Biochemist: How does an antibody grip a helical surface where small, greasy side chains sit among charged and polar ones? The target is an ABM domain-containing protein from Gordonia, and the binder is an Fv with heavy (HC) and light (LC) chains, each numbered sequentially.

Target sequence: MNENEIVMIATFPNIPEENVAAFTAAVAESLDAVRTEKGNLQYDWFMDDDRSRCVVLERYRDAAAVVEHVGNVAEVLPRLAQLGGGVEIDVLGTLPADLHAALESRVRAIHGLVAGK

Starting Fv: VH: DVQLQESGPSLVKPSQTLSLTCSVTGDSITRDPRSWIRKFPGNRLEYMGYVFDPKDIFYNPSLKSRISITRDTSKNQYYLDLNSVTTEDTATYYCANGFLKYWGQGTLVTVSA VL: DIVLTQSPATLSVTPGNSVSLSCRASQSIIAFLHWYQQKSHESPRLLIKFSTKLHSGIPSRFSGSGSGTDFTLSINSVETEDFGMYFCQQSVREPYTFGGGTKLEIK

Folding the sequences together gives this model.
């Protein structure tokens, strides 16, 4: 992981059974919305066996790529959160102070890079 | 085609409640937050607040407890109530979706004795 | 509240020339800055979202730039239909706020 890269782990902790179809449709919207993001290096969606919980692994070249992504998913993310029991974000890497402040209500934890291969 | 249309009185007396309706076609009002914005004489715009679901509501602190935004999903309509109006509340009122992509045509409300 | 200051208040231009409109924020809004056009007796129309993203259906002569506190809306080769008011709006922090506007008028 390069020093400027930022990883985000987004969790939708509770997807009621009646919401699964709508949530899955909104995931497809998200994938379409990010299609042109050159700085989005990884954007993978994972569900548990019961389809009651979703985790997203997101890797960005830098903070500017994160800002671009936030803009592209601004319309679909609230609906995903509503359908999925909220959203909680863990960040690996360093967020600029102004971006951290803008995302503060959704960010659960930030961990800085200390070693890598 | 998404359309939003404001309706309500064009004249309200001071101390009364201003009540407006936004009627929406071509989109569900439950899809995203639903906003009210007003434009004062002199071109100053003010974001008034939104409703998204029964528990996700925002009101501009400048309006304090005078504002209420509610919705009726069966009619695909949402509403603005502004209590205790004064002449300073004279403005054009717009409804819009929460991302301000779709706007109504606006309705001028004059507050005058 | 975050104050957005637009300048100039009025900008006179001959059609065919290019112009730039300024919006400055009282604190960093990153890139959460949006531009609207409003013609006489019409509702606002979204032009640019998130500082640089051209909204669907908006002509490519419109563009946006900037981040942090200083933002610019540019119009290349102004056309007669472009005259009217232009507003910036921030969405980084509630309450969302608008600039005071720039009037674009024929020279």
């Amino acid at each position: 992981m390069n020093e400027n890269e930022i990883v985000m782990i987004a969790t939708f902790p509770n997807i009621p059974e009646e919401n699964v179809a709508a949530f899955t449709a909104a995931v497809a919207e998200s994938l379409d919305a990010v299609r042109t993001e050159k700085g989005n290096l990884q954007y993978d969606w994972f569900m548990d066996d019961d389809r009651s919980r979703c985790v997203v692994l997101e890797r960005y070249r830098d903070a500017a790529a994160v800002v671009e992504h936030v803009g592209n998913v601004a319309e679909v993310l609230p609906r995903l959160a509503q359908l999925g029991g909220g959203v909680e974000i863990d960040v690996l890497g360093t967020l600029p102070a102004d971006l951290h402040a803008a995302l503060e209500s959704r960010v659960r934890a930030i961990h800085g890079l200390v070693a890598g291969k | 085609d998404v359309q939003l249309q404001e309706s309500g009185p064009s004249l309200v007396k001071p101390s009364q409640t201003l009540s407006l309706t936004c009627s929406v076609t071509g989109d569900s009002i439950t899809r995203d937050p639903r906003s009210w914005i007003r434009k004062f004489p002199g071109n100053r715009l003010e974001y008034m607040g939104y409703v998204f679901d029964p528990k996700d509501i925002f009101y501009n602190p400048s309006l304090k407890s005078r504002i209420s935004i509610t919705r009726d999903t069966s009619k695909n309509q949402y509403y603005l109530d502004l209590n205790s109006v004064t002449t300073e509340d004279t403005a054009t009122y717009y409804c819009a979706n929460g991302f301000l992509k779709y706007w109504g045509q606006g309705t001028l409300v004059t507050v005058s004795a | 509240d975050i104050v957005l200051t637009q300048s100039p208040a009025t900008l006179s231009v001959t059609p065919g020339n290019s112009v730039s409109l300024s919006c400055r924020a009282s604190q960093s809004i990153i890139a959460f800055l949006h531009w609207y056009q409003q013609k006489s007796h019409e509702s606002p129309r979204l032009l640019i979202k998130f500082s640089t993203k051209l909204h669907s259906g908006i002509p490519s002569r419109f563009s946006g730039s900037g981040s942090g506190t200083d933002f610019t809306l540019s119009i290349n080769s102004v056309e007669t239909e472009d005259f009217g008011m232009y507003f910036c709006q921030q969405s980084v922090r509630e309450p969302y706020t608008f600039g005071g506007g720039t009037k674009l008028e024929i020279k």

Structural biologist: The structures and every effect on binding are computed judgments, not measurements. At the start, the HC loops face target Glu29 and the stretch from Ala74 to Gln82. The LC loops meet the target from Val67 to Ala74, and at Asp98, Leu99 and Ala102.

Biochemist: What happens with isoleucine in place of LC Ser28?

Structural biologist: Computed binding goes down. This CDR-L1 serine hydrogen-bonds to target Asp98, which an isoleucine side chain cannot do. The mutant has no reliable predicted pose, so blaming the lost bond is an inference.

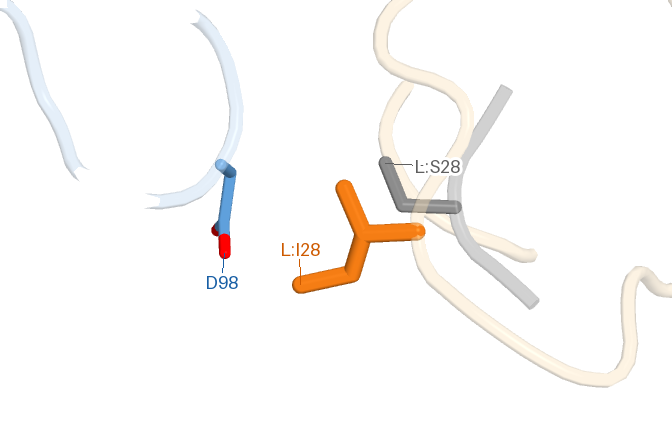
Isoleucine in place of LC Ser28 near target Asp98, with the old side chain gray, the new one orange and target residues blue. The close-ups each come from a single predicted structure, whose polar contacts are dashed; the text counts only contacts that most of the models share.

Biochemist: And glycine in place of HC Arg31?

Structural biologist: It ranks worse. The arginine, in CDR-H1, forms a salt bridge with target Glu29 and rests against target Arg79 despite their like charges. The mutant's placement is uncertain, but losing the bridge probably outweighs any relief from repulsion.

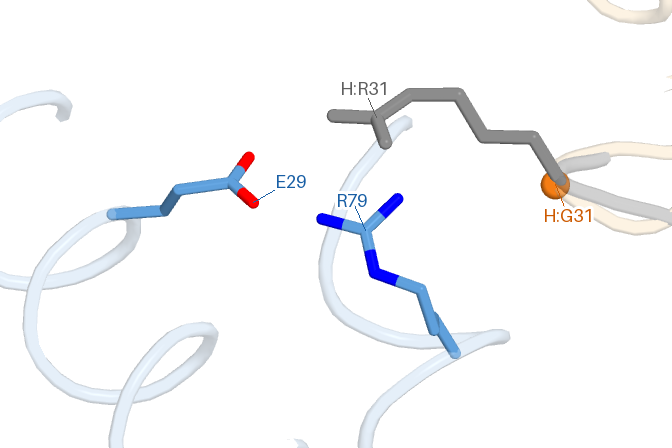
Glycine in place of HC Arg31, overlaid on the earlier pose, with target Glu29 and Arg79.

Biochemist: What about isoleucine in place of LC Phe50?

Structural biologist: That is inferior by the score, so the starting design stays. The CDR-L2 ring lies against target Gly71 and Ala74, where tiny side chains leave the helix exposed. A branched hydrocarbon may fit there less well, though there is no dependable pose to check.

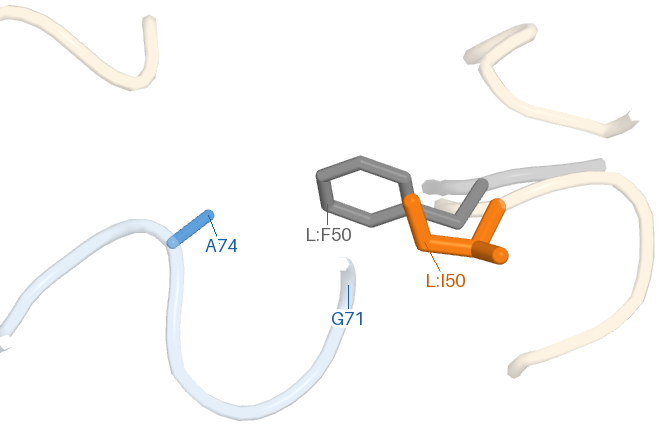
Isoleucine in place of LC Phe50, with target Gly71 and Ala74.

Biochemist: How does arginine in place of LC Ile30 fare?

Structural biologist: It ranks worse. This CDR-L1 isoleucine nestles against target Val67, Asp98 and Leu99. Arginine could in principle pair with the aspartate, but no convincing arrangement emerges. A long, charged chain probably suits the two hydrophobic neighbours poorly.

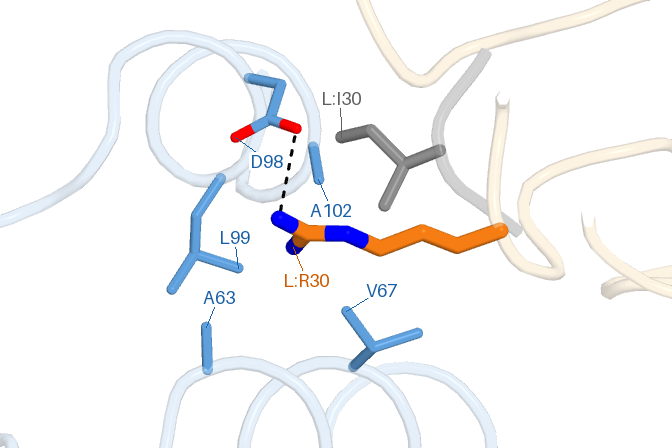
Arginine in place of LC Ile30, with target residues including Val67, Asp98 and Leu99.

Biochemist: And asparagine in place of LC Phe50?

Structural biologist: Computed binding goes up sharply, making this the best design so far. Asparagine gives up the ring's contact with target Ala74, but stays against target Gly71 and hydrogen-bonds to its backbone. Nearby, LC Phe32 gains contact with target Val67 and Gly71, and framework residue LC Lys49 forms a salt bridge with target Glu75. The small amide seems to exploit the exposed backbone while letting its neighbours settle in.

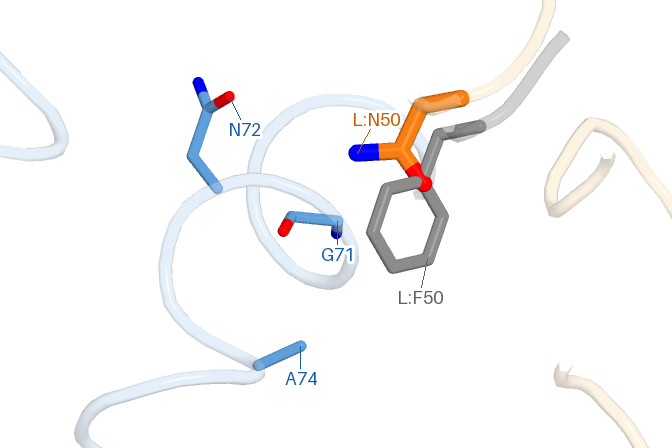
Asparagine in place of LC Phe50, with target Gly71, Asn72 and Ala74.

Biochemist: Keeping that asparagine, what does glutamate in place of HC Arg31 do?

Structural biologist: The mutant ranks far worse. Reversing the charge might suit target Arg79, but it puts an acid where the salt bridge to target Glu29 was. The model cannot place this mutant reliably; taken with the glycine result, though, it suggests that the bridge matters more.

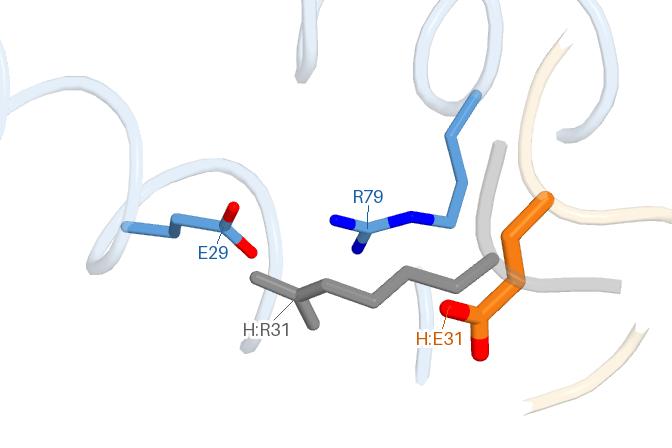
Glutamate in place of HC Arg31, with target Glu29 and Arg79.

Biochemist: What about valine in place of LC Ile30?

Structural biologist: It is superior by the score and becomes the best design so far. Valine is one carbon smaller, yet still touches target Val67, Asp98 and Leu99. Elsewhere, HC Phe99 loses contact with target Ala74. The smaller side chain may fit more comfortably, but the contacts alone don't explain the gain.

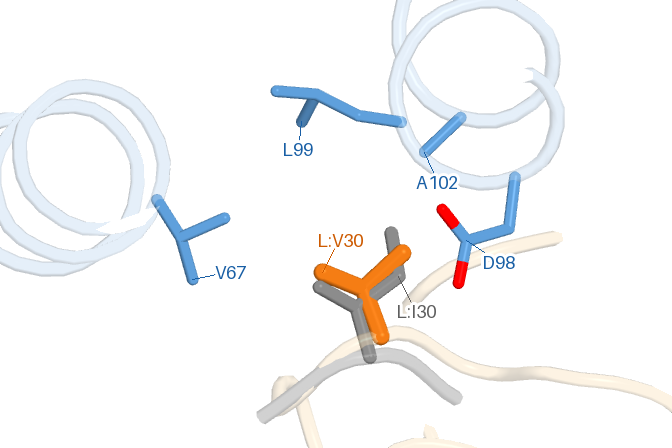
Valine in place of LC Ile30, with target Val67, Asp98, Leu99 and Ala102.

Biochemist: With LC Asn50 and Val30 carried forward, how does lysine in place of LC Val92 do?

Structural biologist: Computed binding goes down steeply. This CDR-L3 valine makes a nonpolar contact with target Ala102, whose methyl group offers nothing to compensate a buried charge. That may be the trouble, although the lysine's position is unresolved.

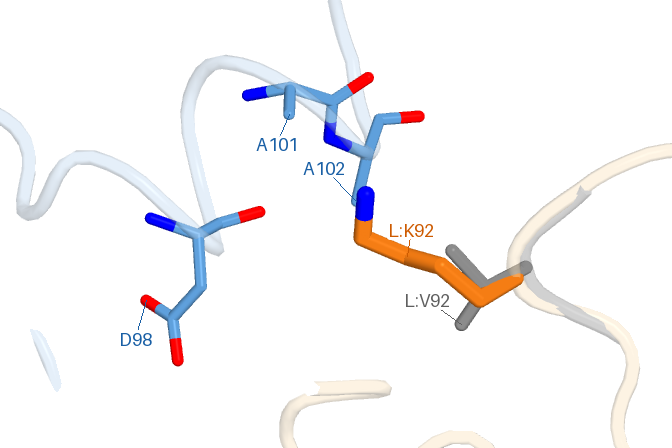
Lysine in place of LC Val92, overlaid on the earlier pose, with target Asp98, Ala101 and Ala102.

Biochemist: And isoleucine in place of LC Asn50?

Structural biologist: It is far inferior by the score. Isoleucine still touches target Gly71, but the backbone hydrogen bond disappears. HC Phe99 also trades contact with target Pro78 for Ala74. Since isoleucine and asparagine are broadly similar in size, this points to the hydrogen bond as the valuable feature.

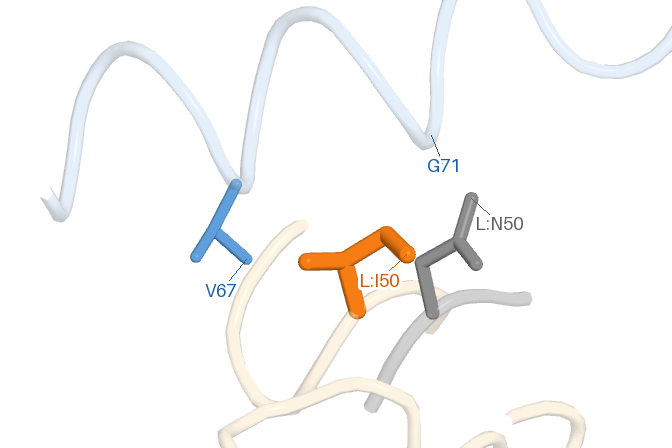
Isoleucine in place of LC Asn50, with target Val67 and Gly71.

Biochemist: What about two substitutions together, arginine in place of HC Lys101 and isoleucine in place of LC Val30?

Structural biologist: The pair ranks worse. In CDR-H3, arginine keeps lysine's salt bridge to target Glu75, while isoleucine touches the same target residues as valine. The earlier preference for valine could account for the decline, so arginine's own effect is unknown.

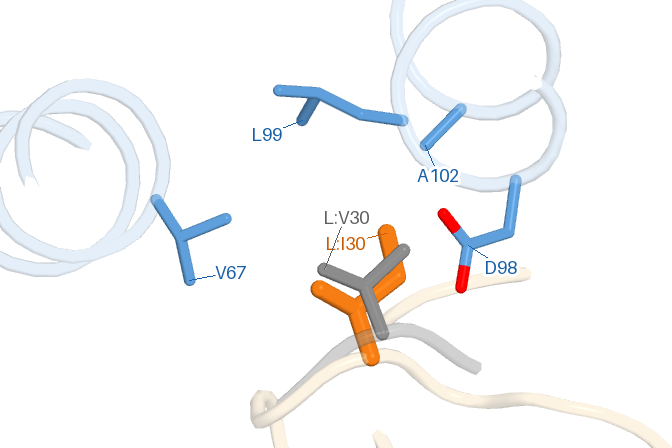
Isoleucine in place of LC Val30, with target Val67, Asp98, Leu99 and Ala102.

Biochemist: How about phenylalanine in place of LC Ser28?

Structural biologist: Computed binding goes down a long way. In the best design so far, serine both rests against target Asp98 and hydrogen-bonds to it. Like isoleucine before it, phenylalanine yields no trustworthy pose, suggesting that a bulky hydrophobe is a poor partner for that carboxylate.

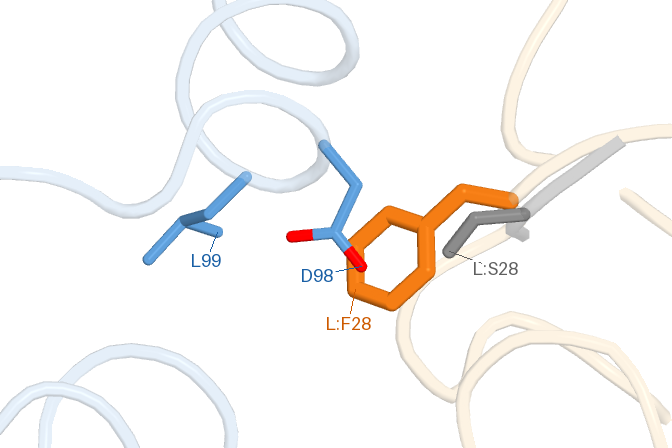
Phenylalanine in place of LC Ser28, overlaid on the earlier pose, with target Asp98 and Leu99.

Biochemist: And tyrosine in place of HC Phe52?

Structural biologist: That mutant is inferior by the score. The CDR-H2 ring still lies against target Pro78 and Gln82, and even adds a hydrogen bond to Gln82, but HC Phe99 loses contact with target Pro78. The new bond may not repay that loss and the cost of stripping water from a hydroxyl.

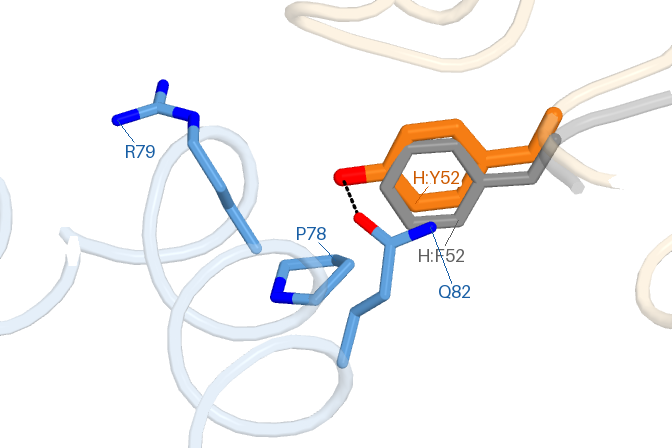
Tyrosine in place of HC Phe52, with target Pro78, Arg79 and Gln82.

Biochemist: What does arginine in place of HC Phe52 give?

Structural biologist: It ranks far worse. It removes the ring that covers target Pro78 and Gln82, and could bring positive charge near target Arg79. Either might hurt, but the prediction settles on no clear binding mode.

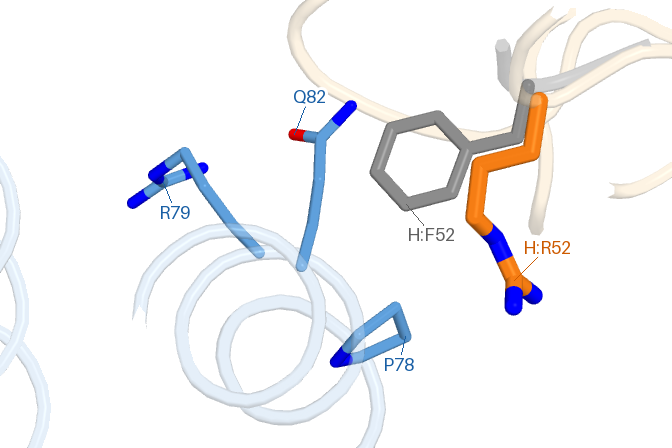
Arginine in place of HC Phe52, overlaid on the earlier pose, with target Pro78, Arg79 and Gln82.

Biochemist: And glycine in place of LC Asn50?

Structural biologist: Computed binding goes down heavily. Glycine has no side chain to bond with the backbone of target Gly71, and the docking becomes uncertain. Asparagine's advantage therefore seems to involve more than clearing away the original ring.

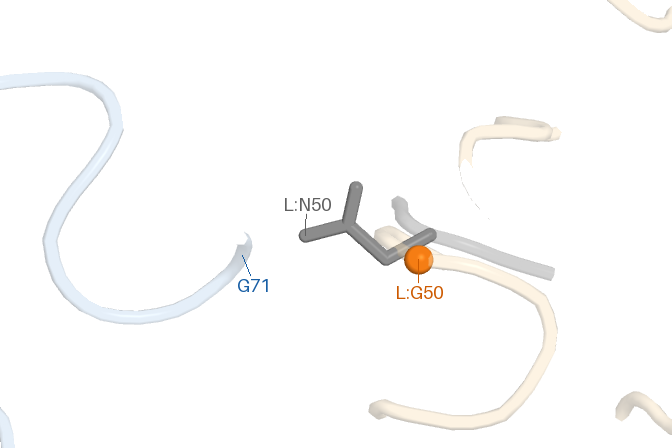
Glycine in place of LC Asn50, with target Gly71.

Biochemist: What about phenylalanine in place of LC Val30, together with histidine in place of LC Phe32?

Structural biologist: The combination is far inferior by the score. In CDR-L1, the valine fits against target Val67, Asp98 and Leu99, while LC Phe32 covers target Val67, Val70 and Gly71. A ring might crowd the first site, and histidine may be too polar for the second. With both changed and no credible pose, neither can be singled out.

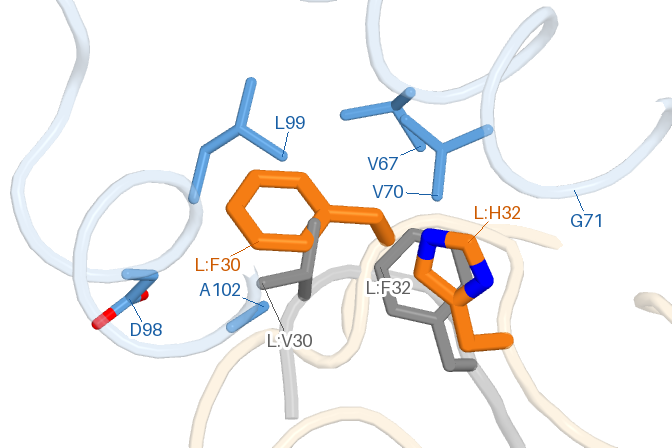
Phenylalanine in place of LC Val30 and histidine in place of LC Phe32, with target residues including Val67, Val70, Gly71 and Leu99.

Biochemist: And threonine in place of LC Asn50, with methionine in place of LC Val92?

Structural biologist: This mutant ranks far worse. Threonine is polar but may not reach the backbone of target Gly71 as asparagine does, and methionine may be too long for valine's spot against target Ala102. The geometry is in doubt, and either substitution could be responsible.

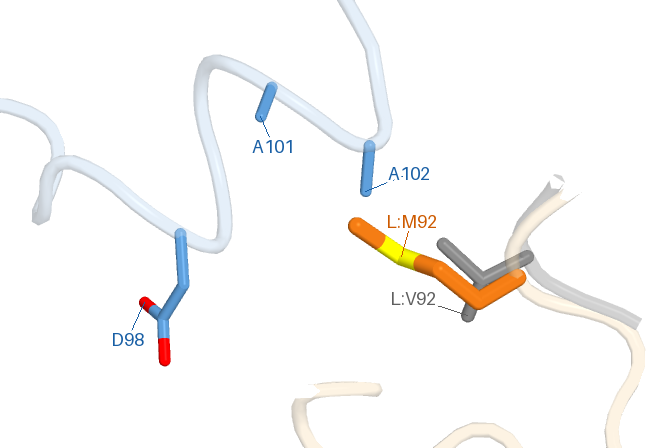
Methionine in place of LC Val92, with target Asp98, Ala101 and Ala102.

Biochemist: How does arginine in place of HC Phe99 do?

Structural biologist: Computed binding goes down sharply. This CDR-H3 ring leans on target Glu75 and Pro78. The glutamate already pairs with HC Lys101 and LC Lys49, so another cation may add little while sacrificing the ring's packing. Where the arginine would sit remains unclear.

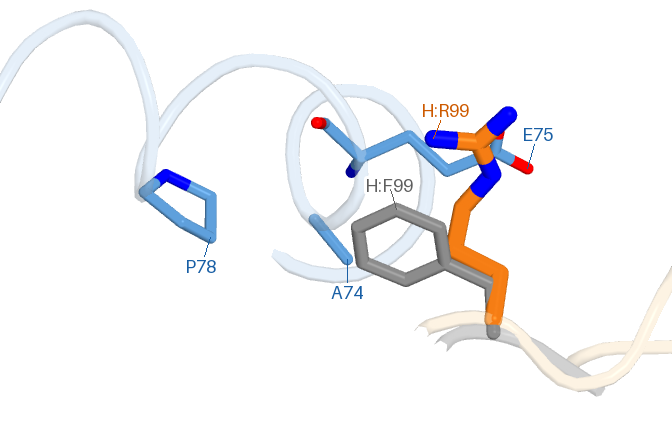
Arginine in place of HC Phe99, overlaid on the earlier pose, with target Ala74, Glu75 and Pro78.

Biochemist: What about tryptophan in place of HC Arg34, with phenylalanine in place of LC Arg93?

Structural biologist: The pair ranks better, and both substitutions are kept. In CDR-L3, arginine only grazes target Ala101, whereas phenylalanine lies against Ala101 and Ala102, a natural surface for a nonpolar ring. HC position 34, in CDR-H1, has no consistent target contact before or after. Target Arg79 also gains a backbone hydrogen bond with HC Arg31, a salt bridge with HC Asp32 and contact with HC Phe52. Tryptophan might reshape its loop, but the credit cannot be divided between the substitutions.

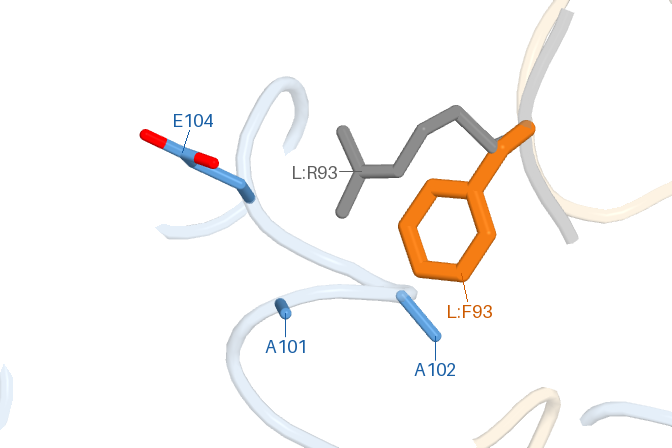
Phenylalanine in place of LC Arg93, with target Ala101, Ala102 and Glu104.

Biochemist: Which design comes out best overall?

Structural biologist: That one, combining HC Trp34 with LC Val30, Asn50 and Phe93. It ranks far better than the start, and its interface is predicted with confidence.

Final Fv: VH: DVQLQESGPSLVKPSQTLSLTCSVTGDSITRDPWSWIRKFPGNRLEYMGYVFDPKDIFYNPSLKSRISITRDTSKNQYYLDLNSVTTEDTATYYCANGFLKYWGQGTLVTVSA VL: DIVLTQSPATLSVTPGNSVSLSCRASQSIVAFLHWYQQKSHESPRLLIKNSTKLHSGIPSRFSGSGSGTDFTLSINSVETEDFGMYFCQQSVFEPYTFGGGTKLEIK

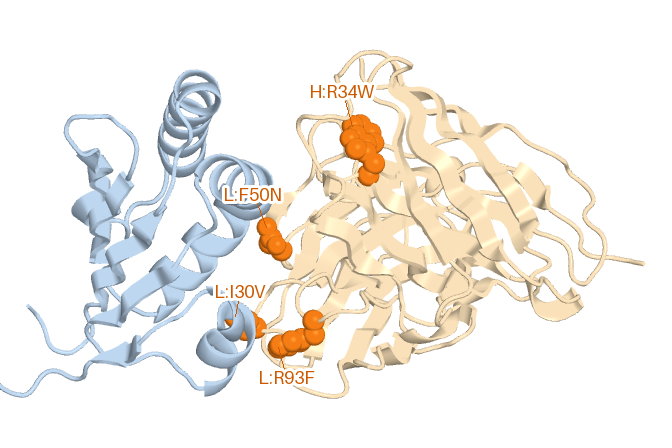
The whole final complex, with the target pale blue, the binder pale orange and side chains that differ from the start as orange spheres.

Biochemist: So what does this target want from a binder?

Structural biologist: On the light chain, the predictions favor asparagine at LC 50, bonding to the backbone of target Gly71, and serine at LC 28 beside target Asp98. Around these they favor fitted nonpolar side chains: valine at LC 30 against target Val67 and Leu99, and valine at LC 92 against target Ala102. Phenylalanines at LC 32 and 93 cover the target's valine and alanine patches, though their support comes from paired substitutions.

On the heavy chain, they favor phenylalanine at HC 52 over target Pro78 and at HC 99 against target Glu75, with arginine at HC 31 facing target Glu29. The best design also pairs HC Lys101 and LC Lys49 with target Glu75, HC Asp32 with target Arg79, and HC Asp53 with target Gln82.

They disfavor putting charges at the nonpolar contacts, replacing hydrogen-bonding side chains with hydrophobes, and removing or reversing the charge at HC 31. Even an added hydrogen bond, as with tyrosine at HC 52, need not raise predicted binding.